Researcher: The target is bacteriophage Gp15 protein, from Eubacteriales: MNPLYDDFPSTVVLDGVEREIVTDFRDWLRFYDMLRDPEGTNAEKVQVMLSFYLDPLPVSAYARAHKPLLRFFRRKDMIRSPFVSECETDPEEDGGEMAPQKPLFDYMFDAPYIISGFWQDYGLNLMDLRLQMHWWQFGILLDGLSEKTEFKQRVMYRNTNTAGIKDVKERQRIERIQRAIAIPMPAPTDEEMGAMFW
The starting minibinder is: VDLEELIMLFRRIAEQLASTPATSRIKRYGESIKVKKVIYKMERRVKSKNPEEIEKVLKFAIKEMKDLIEMLPELNKERKK

Co-folded model of the target and the binder:
């Protein structure tokens, strides 16, 4: 698919059948926020998840309905933010069974900088309800924000491995910034997200 | 036909439901998405731009608005302590 002349997908495939889904970026941001909500019950999360399908699903598909939605959600993540960590990995990270890797941004925690970045770089008001944007388009534009934006600066500081910095004062300065902008809660893993709907 | 105004009304309602603090956040999102789905179905029905399709969309929107109005007492009950 070429987004220069093809539409972004408005369907997912569930049990071999194309199913129309909700595509607006605001709804998918709420999908993410729902996954992170510690106070919501799994039953409530399942009900909201199923509502992303425009038409009712057969009951036989309920157990698998989250998989195409999570794949749709994550394809925006596969439309890459550059990952430039070049430092040695933590041994626990090599274990791979732990909580998700340290995220570079969070849609909720960084929301003011996402809003200001879209204003600064594109002239787009994300808070204007006349603006409608497909979830994948939102992801492309977010990834494309310039280094002049506060959002990208925060991503770049979080992505800096200070262990390789020889100057103690510079390392301490960067580490102080990293603590000040640290994301309070890690994003759920793919396994954790799947378990929320069971 | 003021389809744009109707769509903007549904958008405002959906955002109000998502942001109202009296119920759980997830329940608010579910209520909001139900309203958003009316918009998607309206847009699906108007692809032909046929006057008969516009009439069907308006009848559909009126029915959905009546269903939302019937839900308001239940929503208000959950929002009050």
């Amino acid at each position: 698919m070429n987004p220069l002349y093809d539409d972004f997908p408005s369907t997912v495939v569930l049990d071999g059948v194309e199913r129309e889904i909700v595509t607006d970026f605001r709804d998918w941001l709420r999908f993410y926020d729902m996954l992170r909500d510690p106070e919501g019950t799994n039953a409530e999360k399942v009900q909201v998840m199923l509502s992303f399908y425009l038409d009712p699903l057969p009951v036989s598909a309920y157990a698998r309905a989250h998989k195409p939605l999570l794949r749709f959600f994550r394809r925006k993540d596969m439309i890459r933010s550059p990952f430039v960590s070049e430092c040695e990995t933590d041994p626990e990270e090599d274990g791979g069974e732990m909580a998700p890797q340290k995220p570079l941004f969070d849609y909720m925690f960084d929301a003011p900088y996402i809003i200001s970045g879209f204003w600064q770089d594109y002239g787009l008001n994300l808070m204007d309800l006349r603006l409608q944007m497909h979830w994948w388009q939102f992801g492309i534009l977010l990834d494309g924000l310039s280094e002049k934006t506060e959002f990208k600066q925060r991503v770049m500081y979080r992505n800096t491995n200070t262990a390789g910095i020889k100057d103690v004062k510079e390392r301490q300065r960067i580490e102080r910034i990293q603590r000040a902008i640290a994301i309070p809660m890690p994003a759920p893993t793919d396994e954790e997200m799947g378990a929320m709907f069971w | 036909v003021d389809l744009e105004e109707l769509i903007m009304l549904f958008r405002r309602i959906a955002e109000q439901l998502a942001s109202t603090p009296a119920t759980s956040r997830i329940k608010r999102y579910g209520e909001s998405i139900k309203v958003k789905k009316v918009i998607y179905k309206m847009e699906r029905r108007v692809k032909s731009k046929n006057p008969e399709e516009i009439e069907k969309v308006l009848k559909f929107a009126i029915k959905e608005m009546k269903d939302l109005i019937e839900m308001l007492p239940e929503l208000n009950k959950e929002r009050k302590k």

Modeller: Every structure and binding outcome we discuss is computed, not measured.

Researcher: The first step is E15L/K36E, on the binder's first and second helices respectively. Glu15 pairs with target Arg30 and touches Leu129; Lys36 pairs with target Asp27, near Arg30. Is the binder predicted to become less effective?

Modeller: No, about equally effective, so the starting design remains the baseline. Leu15 keeps only the Leu129 contact, while Glu36 takes over the Arg30 salt bridge but sits near negative Asp27. The gains and losses may cancel.

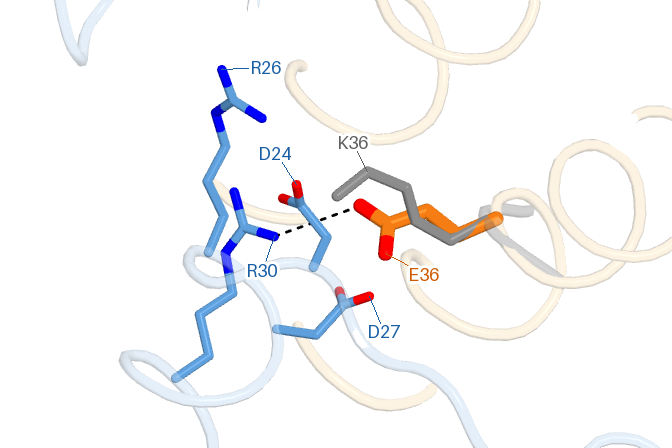
K36E near target Asp27 and Arg30, with the old side chain gray, the new one orange and target residues blue. The close-ups each come from a single predicted structure, whose polar contacts are dashed; the text counts only contacts that most of the models share.

Researcher: Next is I26V/Y40S, in helix two. Ile26 nestles among target Met34, Asp37, Glu44, Lys45 and Val48; Tyr40 contacts target Val22, Leu54 and the Thr23 and Asp24 backbone. Stronger or weaker in the predictions?

Modeller: Stronger, and this becomes the baseline. Val26 trades Val48 for Gly40 and gains a backbone hydrogen bond to Asp37. Ser40 touches only Leu54, and binder Lys36 adds a salt bridge to target Asp24. Smaller side chains may let the helix settle better, though neither substitution is tested alone.

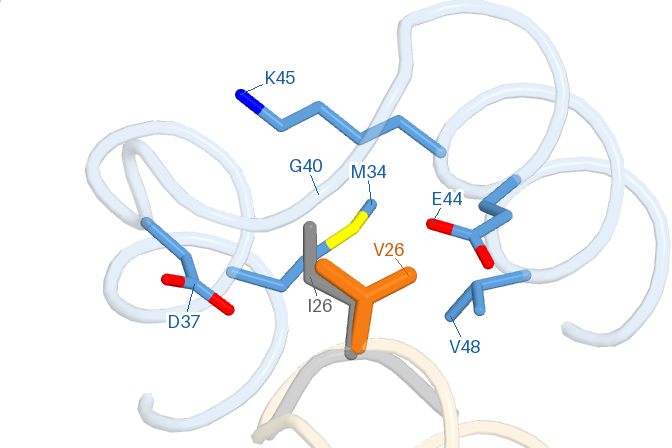
I26V beside target Met34, Asp37, Gly40 and Val48.

Researcher: Take M8F/I33V/K36E/R44M. In helix one, Met8 touches target Leu129 and Arg130. In helix two, Ile33 contacts target Val22, Asp27, Ser51 and Phe52, Lys36 pairs with target Asp24 and Asp27, and Arg44 hydrogen-bonds to target Ser10, Ile21 and Thr23. Does stronger predicted binding result?

Modeller: No, it weakens sharply. Phe8 keeps its partners, but Val33 loses Val22 and Asp27, Glu36 faces two like charges, and Met44 merely rests against target Glu20. Any of those three could contribute.

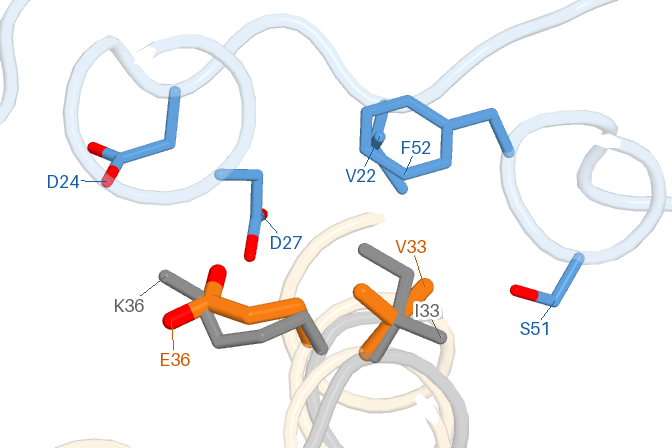
I33V/K36E near target Val22, Asp24, Asp27 and Phe52.

Researcher: What about R12V/V26I/Y29K/K36A? Arg12 grazes target Leu129, Val26 sits by target Met34, and Lys36 has its two salt bridges. Tyr29, in helix two, lies against target Arg30 and Met34 and hydrogen-bonds to Asp33. Is it modelled as less effective?

Modeller: Yes, far less, with no reliable bound arrangement to inspect. Isoleucine already served at 26 in the starting design, so losing the aromatic ring or the salt bridges seems a likelier cause.

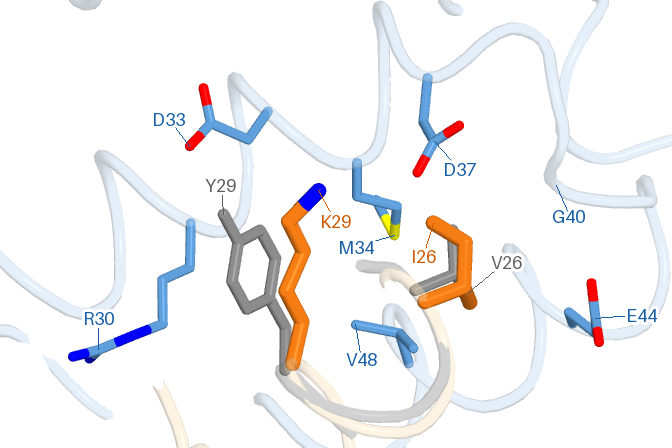
V26I/Y29K at the site formed by target Arg30, Asp33, Met34 and Asp37.

Researcher: Then R11Q/I33L. Arg11, in helix one, bonds to the target's Leu129 backbone and touches Gln132; Ile33 spans target Val22, Asp27, Ser51 and Phe52. Is the computed binding stronger or weaker?

Modeller: Much weaker. Gln11 keeps the hydrogen bond but leaves Gln132, Leu33 loses Val22 and Asp27, and binder Glu15 and Ala18 let go of target Arg30. Leucine branches farther from the backbone than isoleucine, which may spoil the fit.

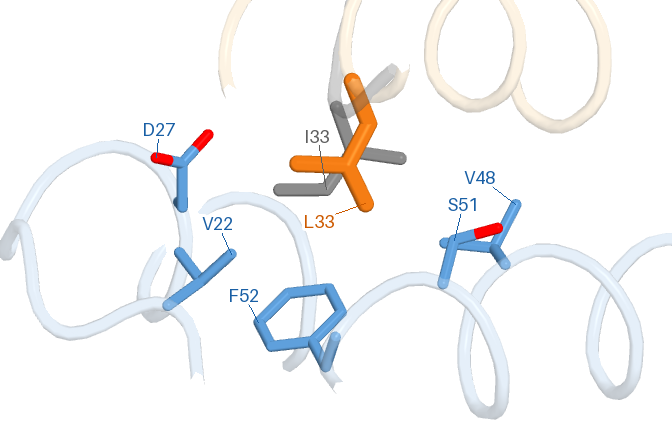
I33L among target Val22, Asp27, Ser51 and Phe52.

Researcher: In Y29V/R44E, Tyr29 starts against target Arg30, Asp33 and Met34, and Arg44 bonded to target Ser10, Ile21 and Thr23. Does predicted binding strengthen?

Modeller: No, it falls steeply. Val29 keeps Arg30 and touches target Val48 and Phe52, but cannot hydrogen-bond to Asp33. Glu44 finds no lasting partner, plausibly because a carboxylate cannot donate hydrogen bonds as arginine does.

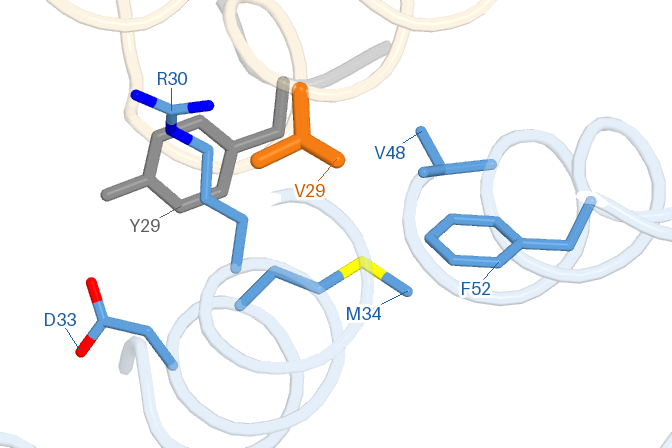
Y29V near target Arg30, Asp33, Val48 and Phe52.

Researcher: Consider K37Q/R45F, in helix two. Lys37 leans on target Ser51 and Leu54, and Arg45 pairs with target Glu20 and Asp55. Is the binder expected to be less effective?

Modeller: Yes, less effective. Gln37 adds hydrogen bonds to the target's Ser51 and Tyr53 backbone, but Phe45 makes no stable contact, and binder Arg44 loses its backbone partners. Removing a positive charge beside two acids probably outweighs the gain.

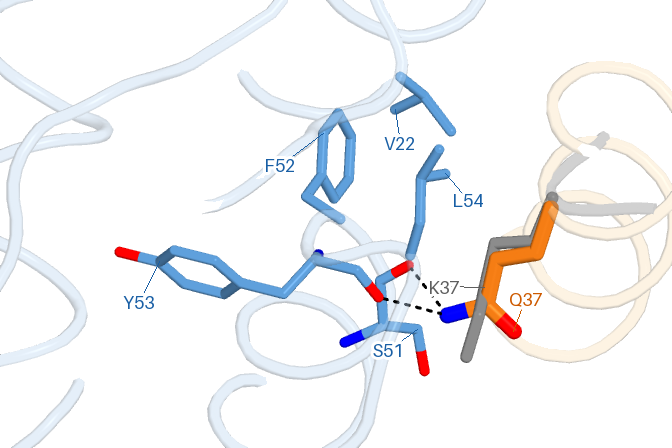
K37Q beside target Ser51, Tyr53 and Leu54.

Researcher: And K41V/R45K? Lys41, in helix two, touches target Leu54 and bonds to its backbone, while Arg45 bridges target Glu20 and Asp55. Stronger or weaker, as modelled?

Modeller: Far weaker. Neither new residue holds on to the target. Valine may be too short for Leu54, and lysine, though positive, lacks the broad guanidinium group that seems to engage both acids.

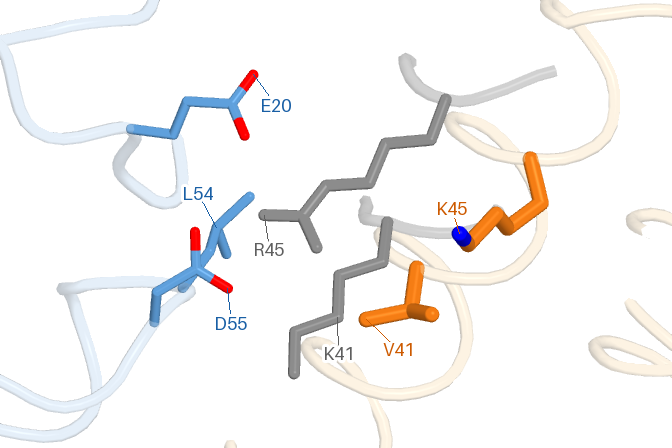
K41V/R45K near target Glu20, Leu54 and Asp55.

Researcher: Now I33L/K37R. Ile33 covers target Val22, Asp27, Ser51 and Phe52; Lys37 touches target Ser51 and Leu54. Do the predictions show stronger binding?

Modeller: No, much weaker binding. Arg37 adds hydrogen bonds to the target's Tyr53 and Leu54 backbone, but Leu33 again leaves Val22 and Asp27, this time touching Val48. Two large drops sharing I33L cast suspicion on the leucine.

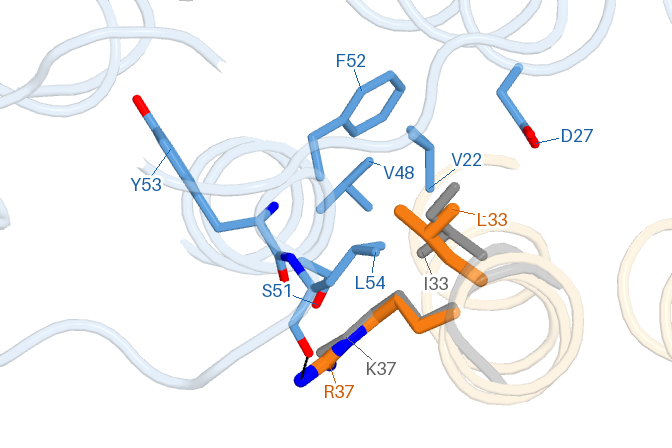
I33L/K37R near target Val22, Val48, Phe52 and Leu54.

Researcher: Next, E15Q/R25K/K37R/K41I. Glu15 pairs with target Arg30, and Arg25, in helix two, with target Asp33 and Asp37. Lys37 and Lys41 both lie on target Leu54. Is the result less effective in the model?

Modeller: No, more effective, and all four substitutions enter the baseline. Gln15 hydrogen-bonds to Arg30, and Lys25 keeps the Asp33 salt bridge but not the one to Asp37. Arg37 bonds to the Leu54 backbone while Ile41 touches Leu54. That mix of polar and hydrophobic contact may suit the exposed leucine, but the credit cannot be divided.

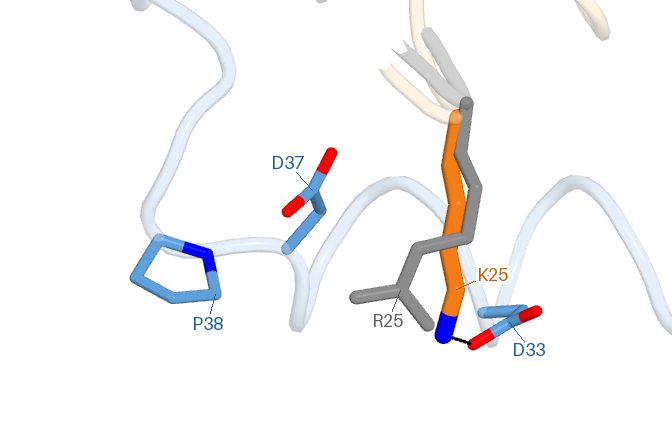
R25K beside target Asp33 and Asp37.

Researcher: What of M8V/R11N? Met8 touches target Leu129 and Arg130; Arg11 contacts target Leu129 and Gln132. Is it a stronger or weaker predicted binder?

Modeller: Neither; it is about on par, and the baseline stays. Val8 falls out of contact and Asn11 only brushes Gln132, suggesting that this part of helix one contributes little.

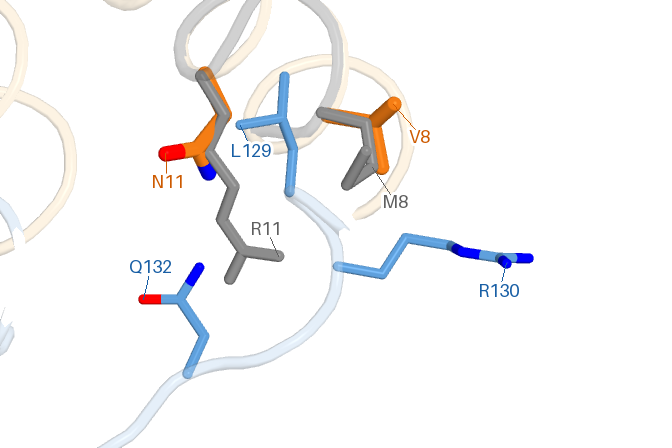
M8V/R11N near target Leu129, Arg130 and Gln132.

Researcher: Then R11Q/E43Q. Arg11 bonds to the target's Leu129 backbone, while Glu43, in helix two, has no regular partner. Does computed binding strengthen?

Modeller: No, it roughly matches the baseline, which is kept. Gln11 skims target Leu129 and Gln132, and Gln43 hydrogen-bonds to Gln132. Tolerance of R11Q here further implicates I33L in their earlier pairing.

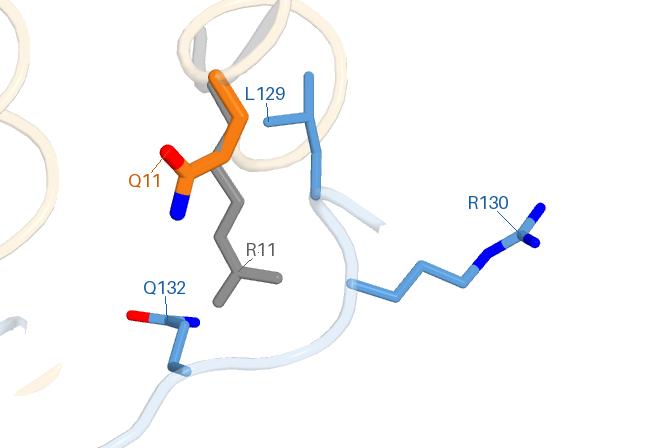
R11Q near target Leu129 and Gln132.

Researcher: Take A18W/K27Y/R44H/R45N. Ala18, in helix one, touches target Arg30, and Lys27, in helix two, pairs with target Glu44. Both arginines pair with target Glu20, besides their other bonds. Is predicted binding less effective?

Modeller: Yes, by a wide margin, and no trustworthy complex emerges. Three positive charges facing acids disappear and tryptophan may crowd Arg30, but these explanations remain guesses.

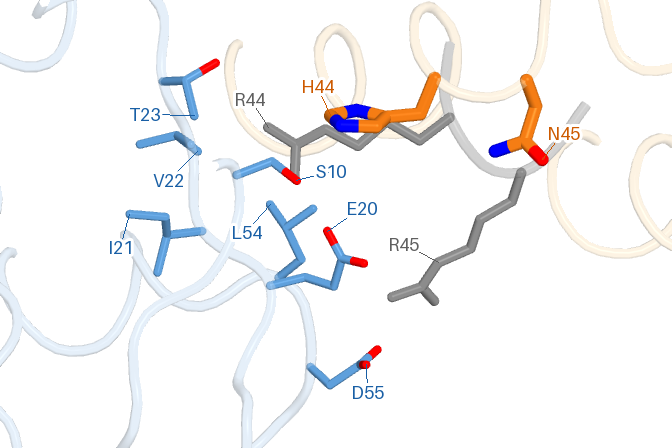
R44H/R45N at the site around target Glu20, Thr23 and Asp55.

Researcher: How about V1M/M8Y? Val1, at the binder's tip, has no settled target contact, and Met8 rests on target Leu129 and Arg130. Stronger or weaker by prediction?

Modeller: Neither, so the baseline holds. Met1 stays unengaged and Tyr8 touches the same pair. Position 8 appears to accept both small and large side chains.

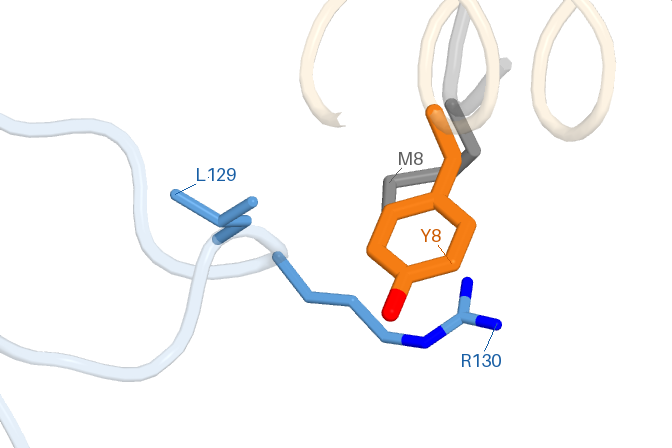
M8Y beside target Leu129 and Arg130.

Researcher: Now Q15S/Y29R/K36Q/R45Q. Gln15 bonds to target Arg30 and Tyr29 to target Asp33. Lys36 pairs with target Asp24 and Asp27, and Arg45 with target Glu20 and Asp55. Is stronger binding expected?

Modeller: No, far weaker, and the binder cannot be placed with confidence. Two positive residues with acidic partners become neutral, and arginine replaces a ring beside the target's positive Arg30. Either change could plausibly hurt.

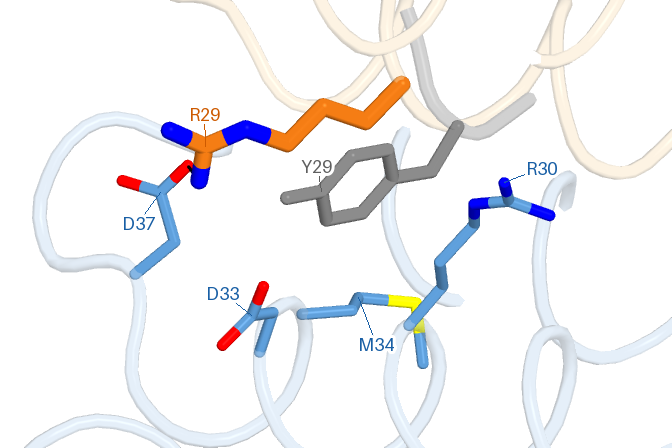
Y29R at the site bordered by target Arg30, Asp33 and Met34.

Researcher: Consider A18V/S40N/I41F/R45K. Ala18 touches target Arg30, Ser40 and Ile41 touch target Leu54, and Arg45 bridges target Glu20 and Asp55. Is the modelled binder less effective?

Modeller: Yes, much less. Val18 and Asn40 keep their partners, but Phe41 and Lys45 disengage. Lysine again misses the acids, although position 41 changes both times too, so the blame may be shared.

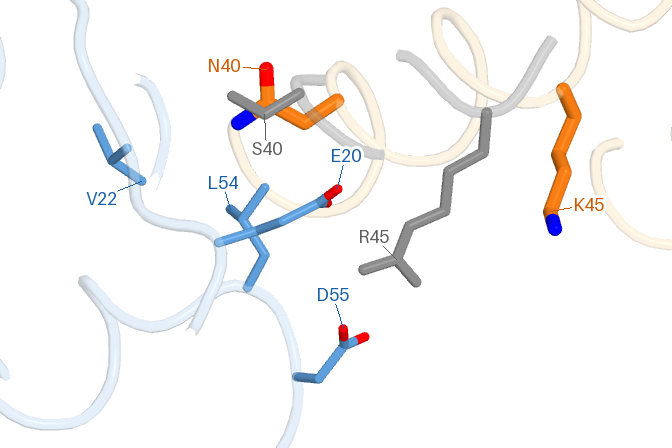
S40N/R45K near target Glu20, Leu54 and Asp55.

Researcher: Which design is best overall?

Modeller: The one combining I26V/Y40S with E15Q/R25K/K37R/K41I. It has a confidently modelled interface and is predicted to bind far better than the start: VDLEELIMLFRRIAQQLASTPATSKVKRYGESIKVKRVISIMERRVKSKNPEEIEKVLKFAIKEMKDLIEMLPELNKERKK

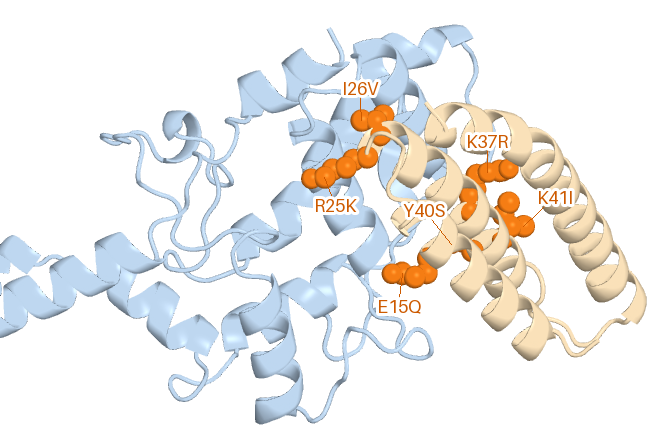
The final complex, with the target pale blue, the binder pale orange and side chains differing from the start as orange spheres.

Researcher: What does this target want from a binder?

Modeller: The predictions favor an interface carried by helix two, with positive side chains facing target acids: Lys25 at Asp33, Lys27 at Glu44, Lys36 at Asp24 and Asp27, Arg44 at Glu20 and nearby backbone, and Arg45 at Glu20 and Asp55. Between them, they favor aromatic Tyr29 against target Arg30, Asp33 and Met34, and beta-branched Ile33 against target Val22 and Phe52. Compact Val26 and Ser40 fare well together, and Arg37 and Ile41 suit target Leu54. In helix one, Gln15 and Ala18 meet target Arg30, while positions 8 and 11 are forgiving.

They argue against replacing Tyr29, Ile33, Arg44 or Arg45, even with leucine at 33 or lysine at 45. Every substitution came in a group, so these preferences remain inferences.